# Substitutions in a minibinder for methionyl-tRNA formyltransferase

The target is methionyl-tRNA formyltransferase from Pseudomonadota.

Target sequence: MRIIQITPAVDWYFKHDDTVWNVAAFGLTDEGETIGLIGAGNDGTLKTVPTRTNGAYLHRRQLTEDEILAADKKR

Starting binder: DRILLRYRFRVPYRLRDANGNPVTGTVNLDIVREPGEVVIGSFKDGDVRVNYALNDRNFYILFQDDDDLEAFRFPLPPQ

The predicted pose of the binder on its target:
């Protein structure tokens, strides 16, 4: 998998198993996939969201305020 | 009459090759942006692919070779 472009994400989140992460950016791959980049370790380091998970990318409007606050706290 | 914002970034990277040996380098970026503009770019540093983005709040950069990936988000100072 090769990422060929990244773009900032605003108001996008990834949810899996009741855990929500703020999506910092999206990576476009050379195979045409879009993959989220989320925080890893609170120091500005990012990691890709694993492919083949049973999670979903959700817009802020699809989440509760508590989910948003928890996600934004750890980004 | 236009407001132009200039940014200079010096970003070291440390990746691994297929044998686990370090692949290191430093990129230097000099970016001019208008307020509200999203700047997006990509280039290569040898065999390392570099993708970056910059908006009002953050600078994002991703380094990638065939075997490894390293990415960061750096908040910009308030202006």
């Amino acid at each position: 998998m090769r990422i060929i472009q990244i773009t900032p994400a605003v108001d996008w989140y990834f949810k899996h198993d009741d855990t929500v992460w703020n999506v910092a950016a999206f990576g476009l791959t050379d195979e045409g996939e879009t993959i989220g980049l989320i925080g890893a370790g609170n120091d500005g380091t990012l990691k890709t969201v694993p492919t083949r998970t049973n999670g979903a990318y959700l817009h802020r409007r699809q989440l509760t305020e508590d989910e948003i606050l928890a996600a934004d706290k750890k980004r | 009459d236009r407001i132009l914002l200039r940014y200079r970034f010096r970003v070291p990277y440390r990746l691994r090759d297929a044998n686990g040996n370090p692949v290191t380098g430093t990129v230097n970026l000099d970016i001019v942006r208008e307020p509200g503009e999203v700047v997006i770019g990509s280039f290569k540093d040898g065999d390392v692919r570099v993708n970056y983005a910059l908006n009002d709040r953050n600078f994002y950069i991703l380094f990638q070779d065939d075997d490894d990936l390293e990415a960061f988000r750096f908040p910009l100072p308030p202006q």

Every structure and binding effect described here is computed, not measured.

## 1. R73N

Is R73N predicted to strengthen, weaken or preserve binding relative to the starting binder, our first reference?

It weakens it greatly, by this estimate. In strand 6, binder R73 lies against target A24, L46 and R75 and forms a backbone hydrogen bond with target G44. The mutant cannot be placed reliably. Arginine's long reach probably outweighs its repulsion from target R75.

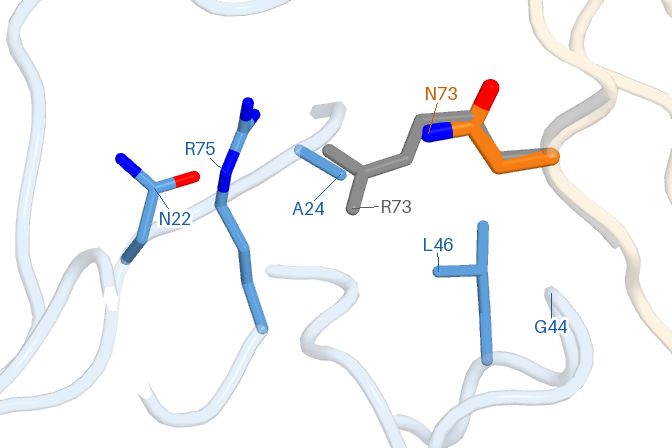
R73N near target A24, G44, L46 and R75, with the old side chain gray, the new one orange and target residues blue. Throughout, dashed lines are the polar contacts of just the one model drawn; the text goes by what most predictions agree on, which may be fewer bonds.

## 2. Q64Y

Would Q64Y be a gain or a loss for binding?

A large predicted loss. Binder Q64, in strand 5, hydrogen-bonds to the backbone of target M1 and I3 and touches target R2. No dependable complex emerges with tyrosine, whose rigid ring may be unable to reproduce glutamine's polar contacts.

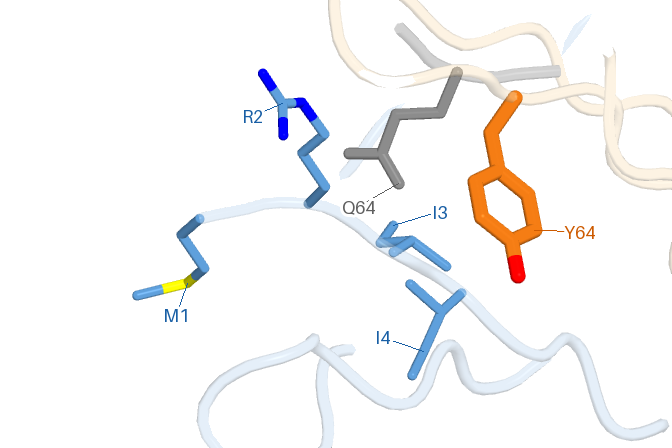
Q64Y beside target M1, R2 and I3.

## 3. L62W

What impact does L62W have on binding strength?

Predicted strength decreases sharply. Binder L62, in strand 5, sits against a hydrophobic patch of target I3, I6 and L37. The mutant's placement is uncertain, but tryptophan is probably too large for that space.

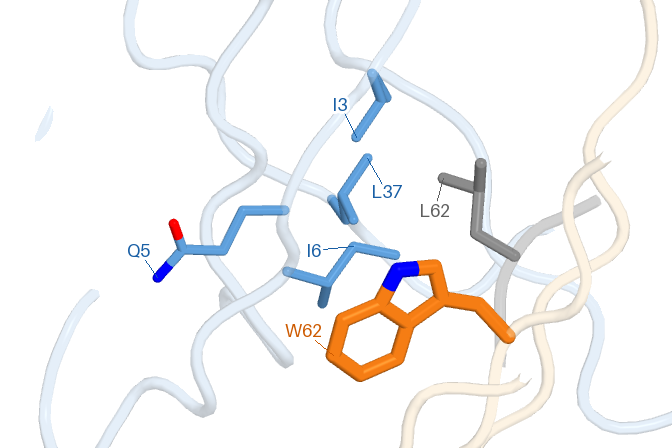
L62W with target I3, I6 and L37.

## 4. A53I

Does A53I give better affinity than the reference has?

No, much poorer predicted affinity. The methyl group of binder A53, in strand 4, meets target I6 and P8. Branched isoleucine may hold the surfaces apart, though there is no trustworthy mutant structure to show this.

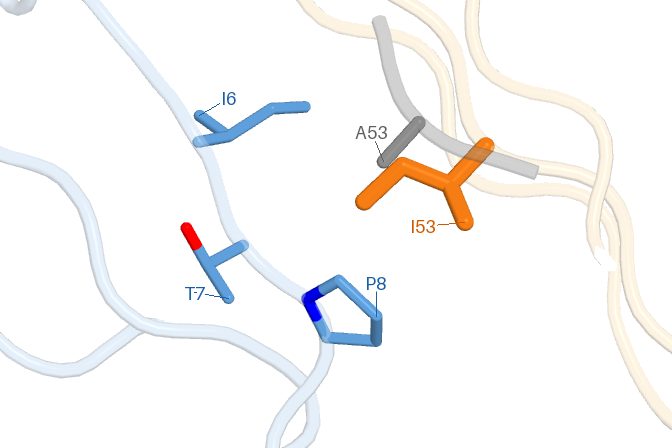
A53I with target I6, T7 and P8.

## 5. L69H

Plainly put, does L69H help or harm binding?

It harms it badly in the prediction. Binder L69, in strand 6, only grazes target I3 and T48, and the mutant has no convincing bound arrangement. Such light contacts do not explain so large a loss.

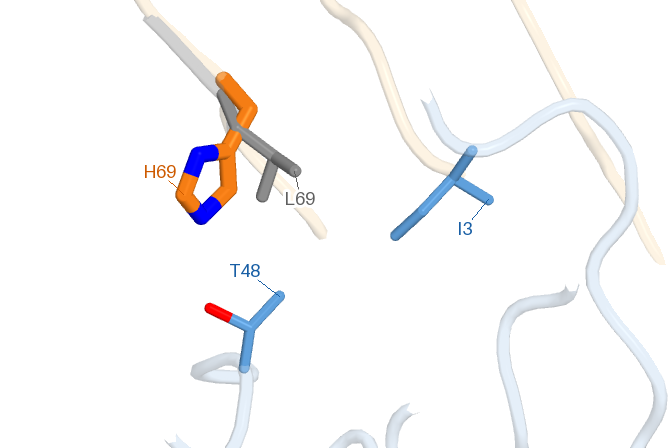
L69H near target I3 and T48.

## 6. Q64R

At your best estimate, does Q64R strengthen, weaken or preserve binding?

It greatly weakens computed binding. Like tyrosine, arginine at this strand 5 position leaves the complex uncertain. Glutamine's size may suit hydrogen bonding to the target backbone, and arginine could also repel target R2.

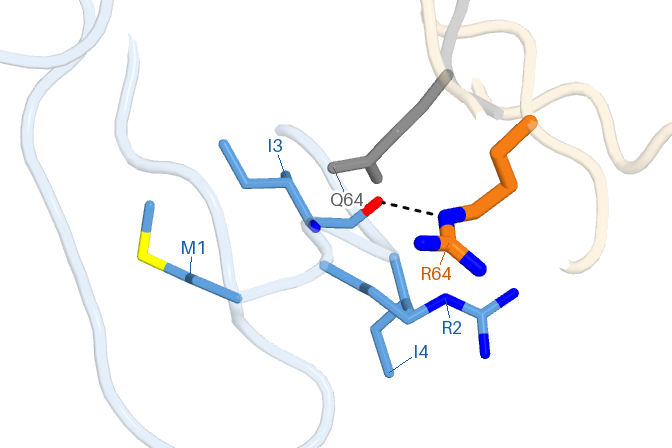
Q64R beside target M1, R2 and I3.

## 7. V32T

Would binding gain or lose from V32T?

Neither, as predicted, so the reference stays. Neither valine nor the similarly shaped threonine makes lasting contact with the target from this position in binder strand 2, which likely explains the tolerance.

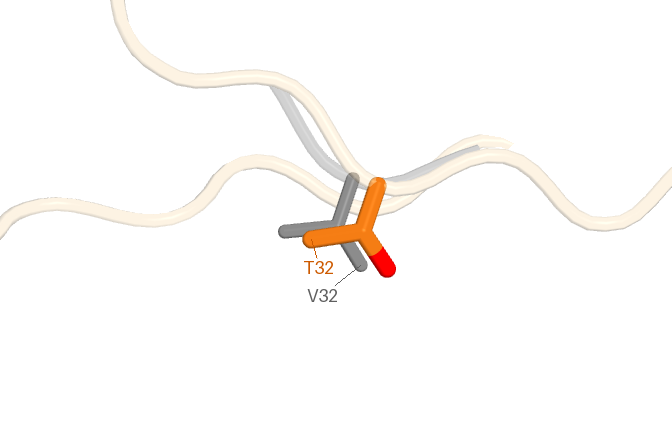
V32T, with no target residue near enough to draw.

## 8. D65L

How does D65L affect binding strength?

Predicted strength increases greatly, and this mutant becomes the reference. Binder D65, in strand 5, hydrogen-bonds through its backbone to target R2, whereas leucine has no persistent target contact. Binder N51 also loses touch with target Q5, and binder Q64 with target M1 and R2. The contacts do not explain the gain; leucine may simply favor a strand more than aspartate does.

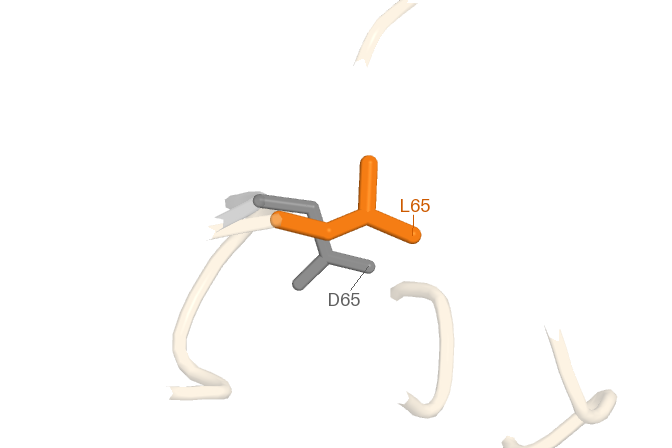
D65L, with no target residue within drawing range.

## 9. A71R

Does A71R improve on the affinity of the D65L reference?

No, modelled affinity is far poorer. Binder A71, in strand 6, rests against target L46 and pairs with it backbone to backbone. Arginine yields no reliable complex, perhaps because this close pairing leaves little room for a long side chain.

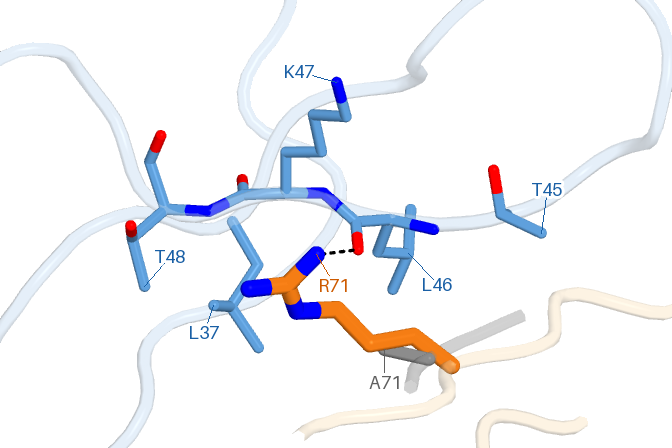
A71R with target L37, T45, L46, K47 and T48.

## 10. Y60W

Does Y60W help or harm binding?

It severely harms predicted binding. In binder strand 5, tryptophan keeps tyrosine's contacts with target P8, A24 and A25 and adds a hydrogen bond to the A24 backbone. Binder F72 gains contact with target T45, while binder N55 loses target P8. The larger ring may disturb the fit around P8 more than the new bond repays.

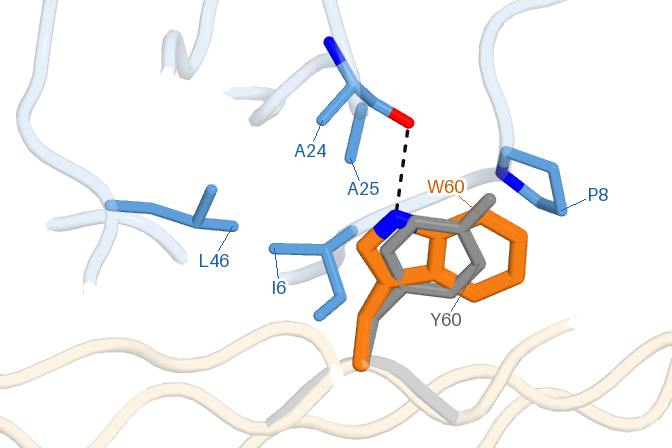
Y60W with target P8, A24 and A25.

## 11. R73Y

Would you expect R73Y to strengthen, weaken or preserve binding?

It weakens it greatly, by this estimate. Binder R73 stretches along target A24 and L46, and with tyrosine the binding arrangement is unresolved. Since asparagine also fares badly, length combined with flexibility seems to matter more than removing the charge.

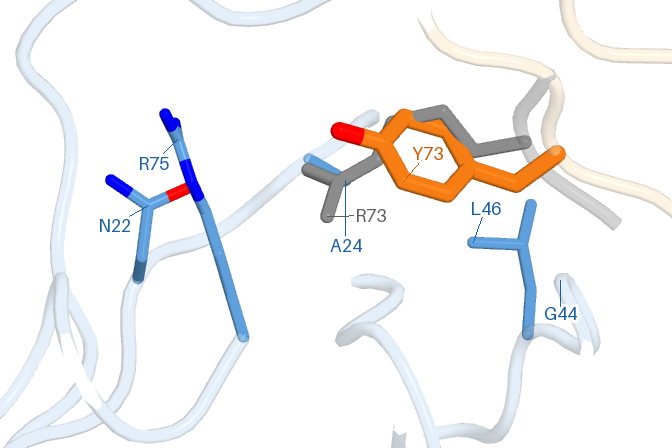
R73Y near target A24, G44, L46 and R75.

## 12. S42L

Is S42L a gain or a loss for binding?

A large computed loss. Both serine and leucine, in binder strand 3, merely brush target I4. However, binder I40 loses contact with target T7, and binder N51 with target I4, suggesting that the added bulk unsettles neighboring packing.

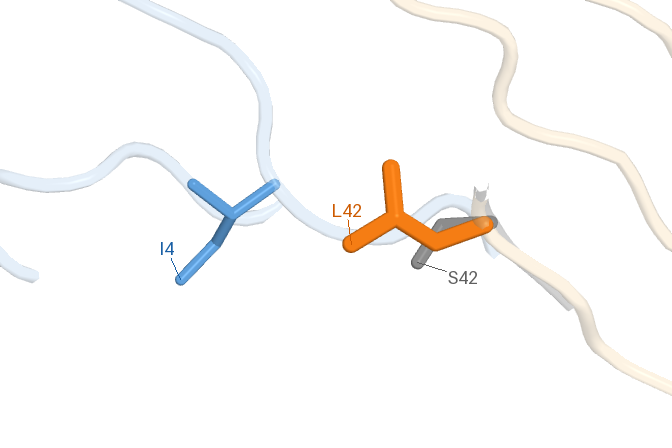
S42L beside target I4.

## 13. R49D

What does R49D do to binding strength?

Predicted strength increases, making D65L+R49D the reference. Before the substitution, binder R49 in strand 4 only skims target I3. Aspartate forms a salt bridge with target R2, which binder Q64 also touches again. Offering an opposite charge to that arginine is the likely benefit.

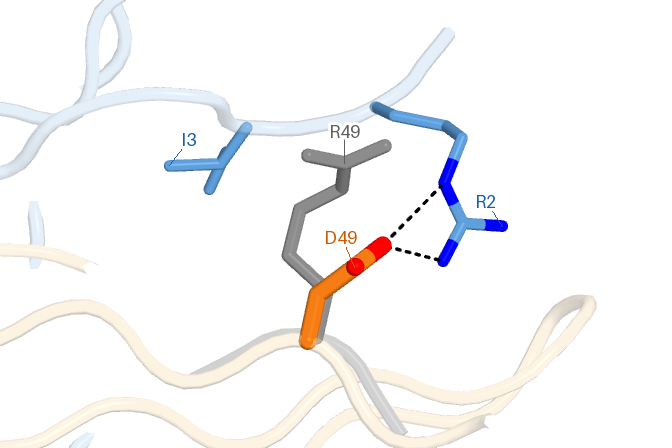
R49D with target R2 and I3.

## 14. Y60I

Does Y60I give better affinity than the reference?

Yes, better predicted affinity, and the substitution is carried forward. Isoleucine in binder strand 5 retains target P8 and A25 but trades target A24 for I6. Binder A53 now reaches target T7, and binder R73 hydrogen-bonds to target N22 and touches target R75. Binder N51 and Q64 lose target I4 and R2, respectively. Alongside Y60W, this suggests that the nonpolar patch prefers a compact aliphatic group to a large ring.

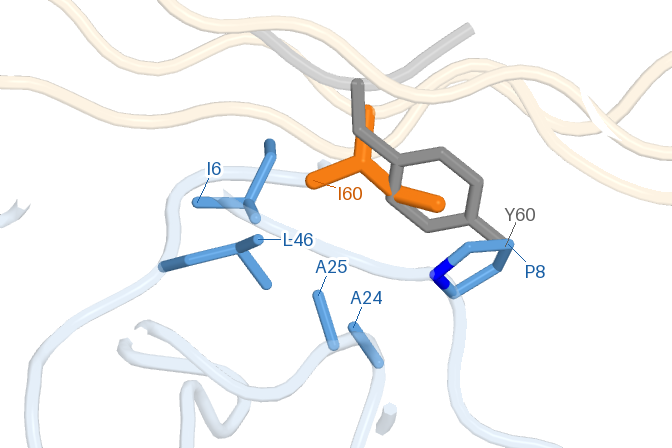
Y60I with target I6, P8, A24 and A25.

## 15. N55V

Simply put, is binding helped or harmed by N55V?

Greatly harmed, according to the prediction. Either residue touches target P8 from a binder loop, but in the mutant binder V38 loses P8 and binder I40 loses target Q5 and T7. Asparagine may support a loop shape that branched valine adopts poorly.

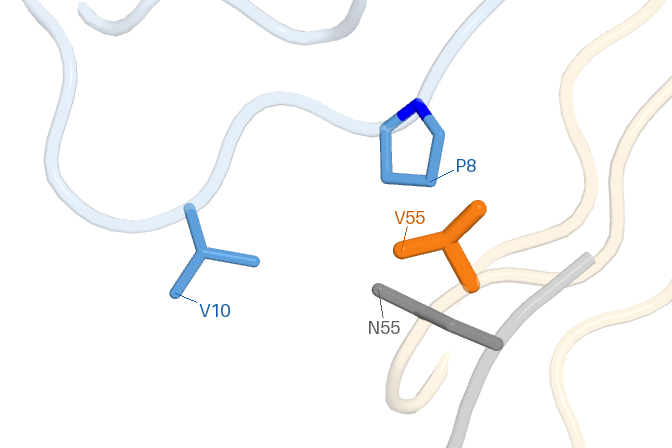
N55V near target P8 and V10.

## 16. F72S

By your estimate, does F72S strengthen, weaken or preserve binding?

It roughly preserves predicted binding, and the reference is unchanged. Binder F72, in strand 6, has only glancing contact with target G44, T45 and L46, and serine still brushes G44 and L46. The ring appears to contribute little.

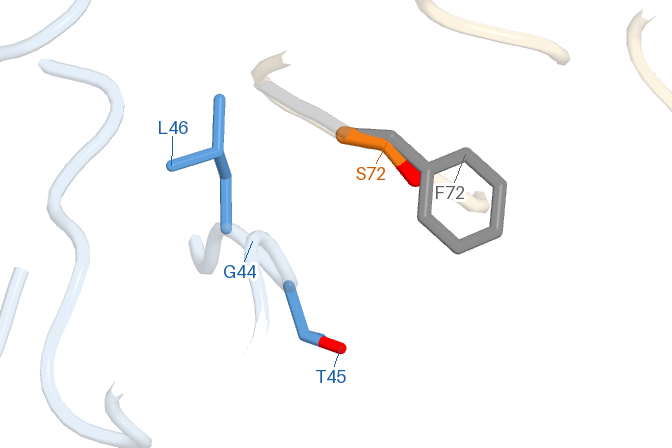
F72S with target G44, T45 and L46.

## 17. A71V

Would A71V be a gain or a loss for binding?

A predicted loss. Valine in binder strand 6 keeps the backbone bond and packing with target L46. Binder Q64 and F72 gain target R2 and T45, respectively, but binder N51 and L62 lose target I6 and L37. As with arginine, extra bulk here probably disturbs the fit.

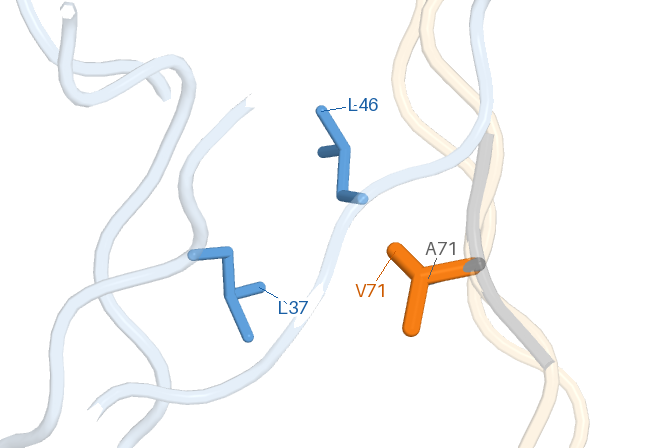
A71V with target L37 and L46.

## What this target wants

The best-ranked design carries D65L+R49D+Y60I and is predicted to bind far better than the starting binder.

Its sequence: DRILLRYRFRVPYRLRDANGNPVTGTVNLDIVREPGEVVIGSFKDGDVDVNYALNDRNFIILFQLDDDLEAFRFPLPPQ

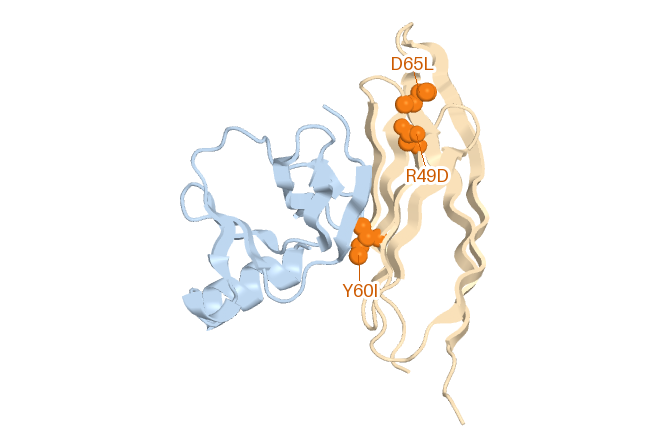
The whole final complex, with the target pale blue, the binder pale orange and the side chains of binder D49, I60 and L65 as orange spheres.

The predictions favor compact nonpolar side chains over target I6, P8, A25 and L37: alanine at binder position 53, isoleucine at 60 and leucine at 62, flanked by binder V38 and I40. Around that center, they favor aspartate at 49 for target R2, glutamine at 64 for the target I3 backbone, and small alanine at 71 and long arginine at 73 where the binder pairs with target L46 and G44. Binder S42, N55, L65 and L69 are also preferred to the alternatives tried, possibly for indirect reasons, while positions 32 and 72 tolerate the changes tested.

The predictions argue against added bulk at binder positions 42, 53, 60, 62, 64 and 71, valine in the loop at 55, histidine at 69, and asparagine or tyrosine at 73.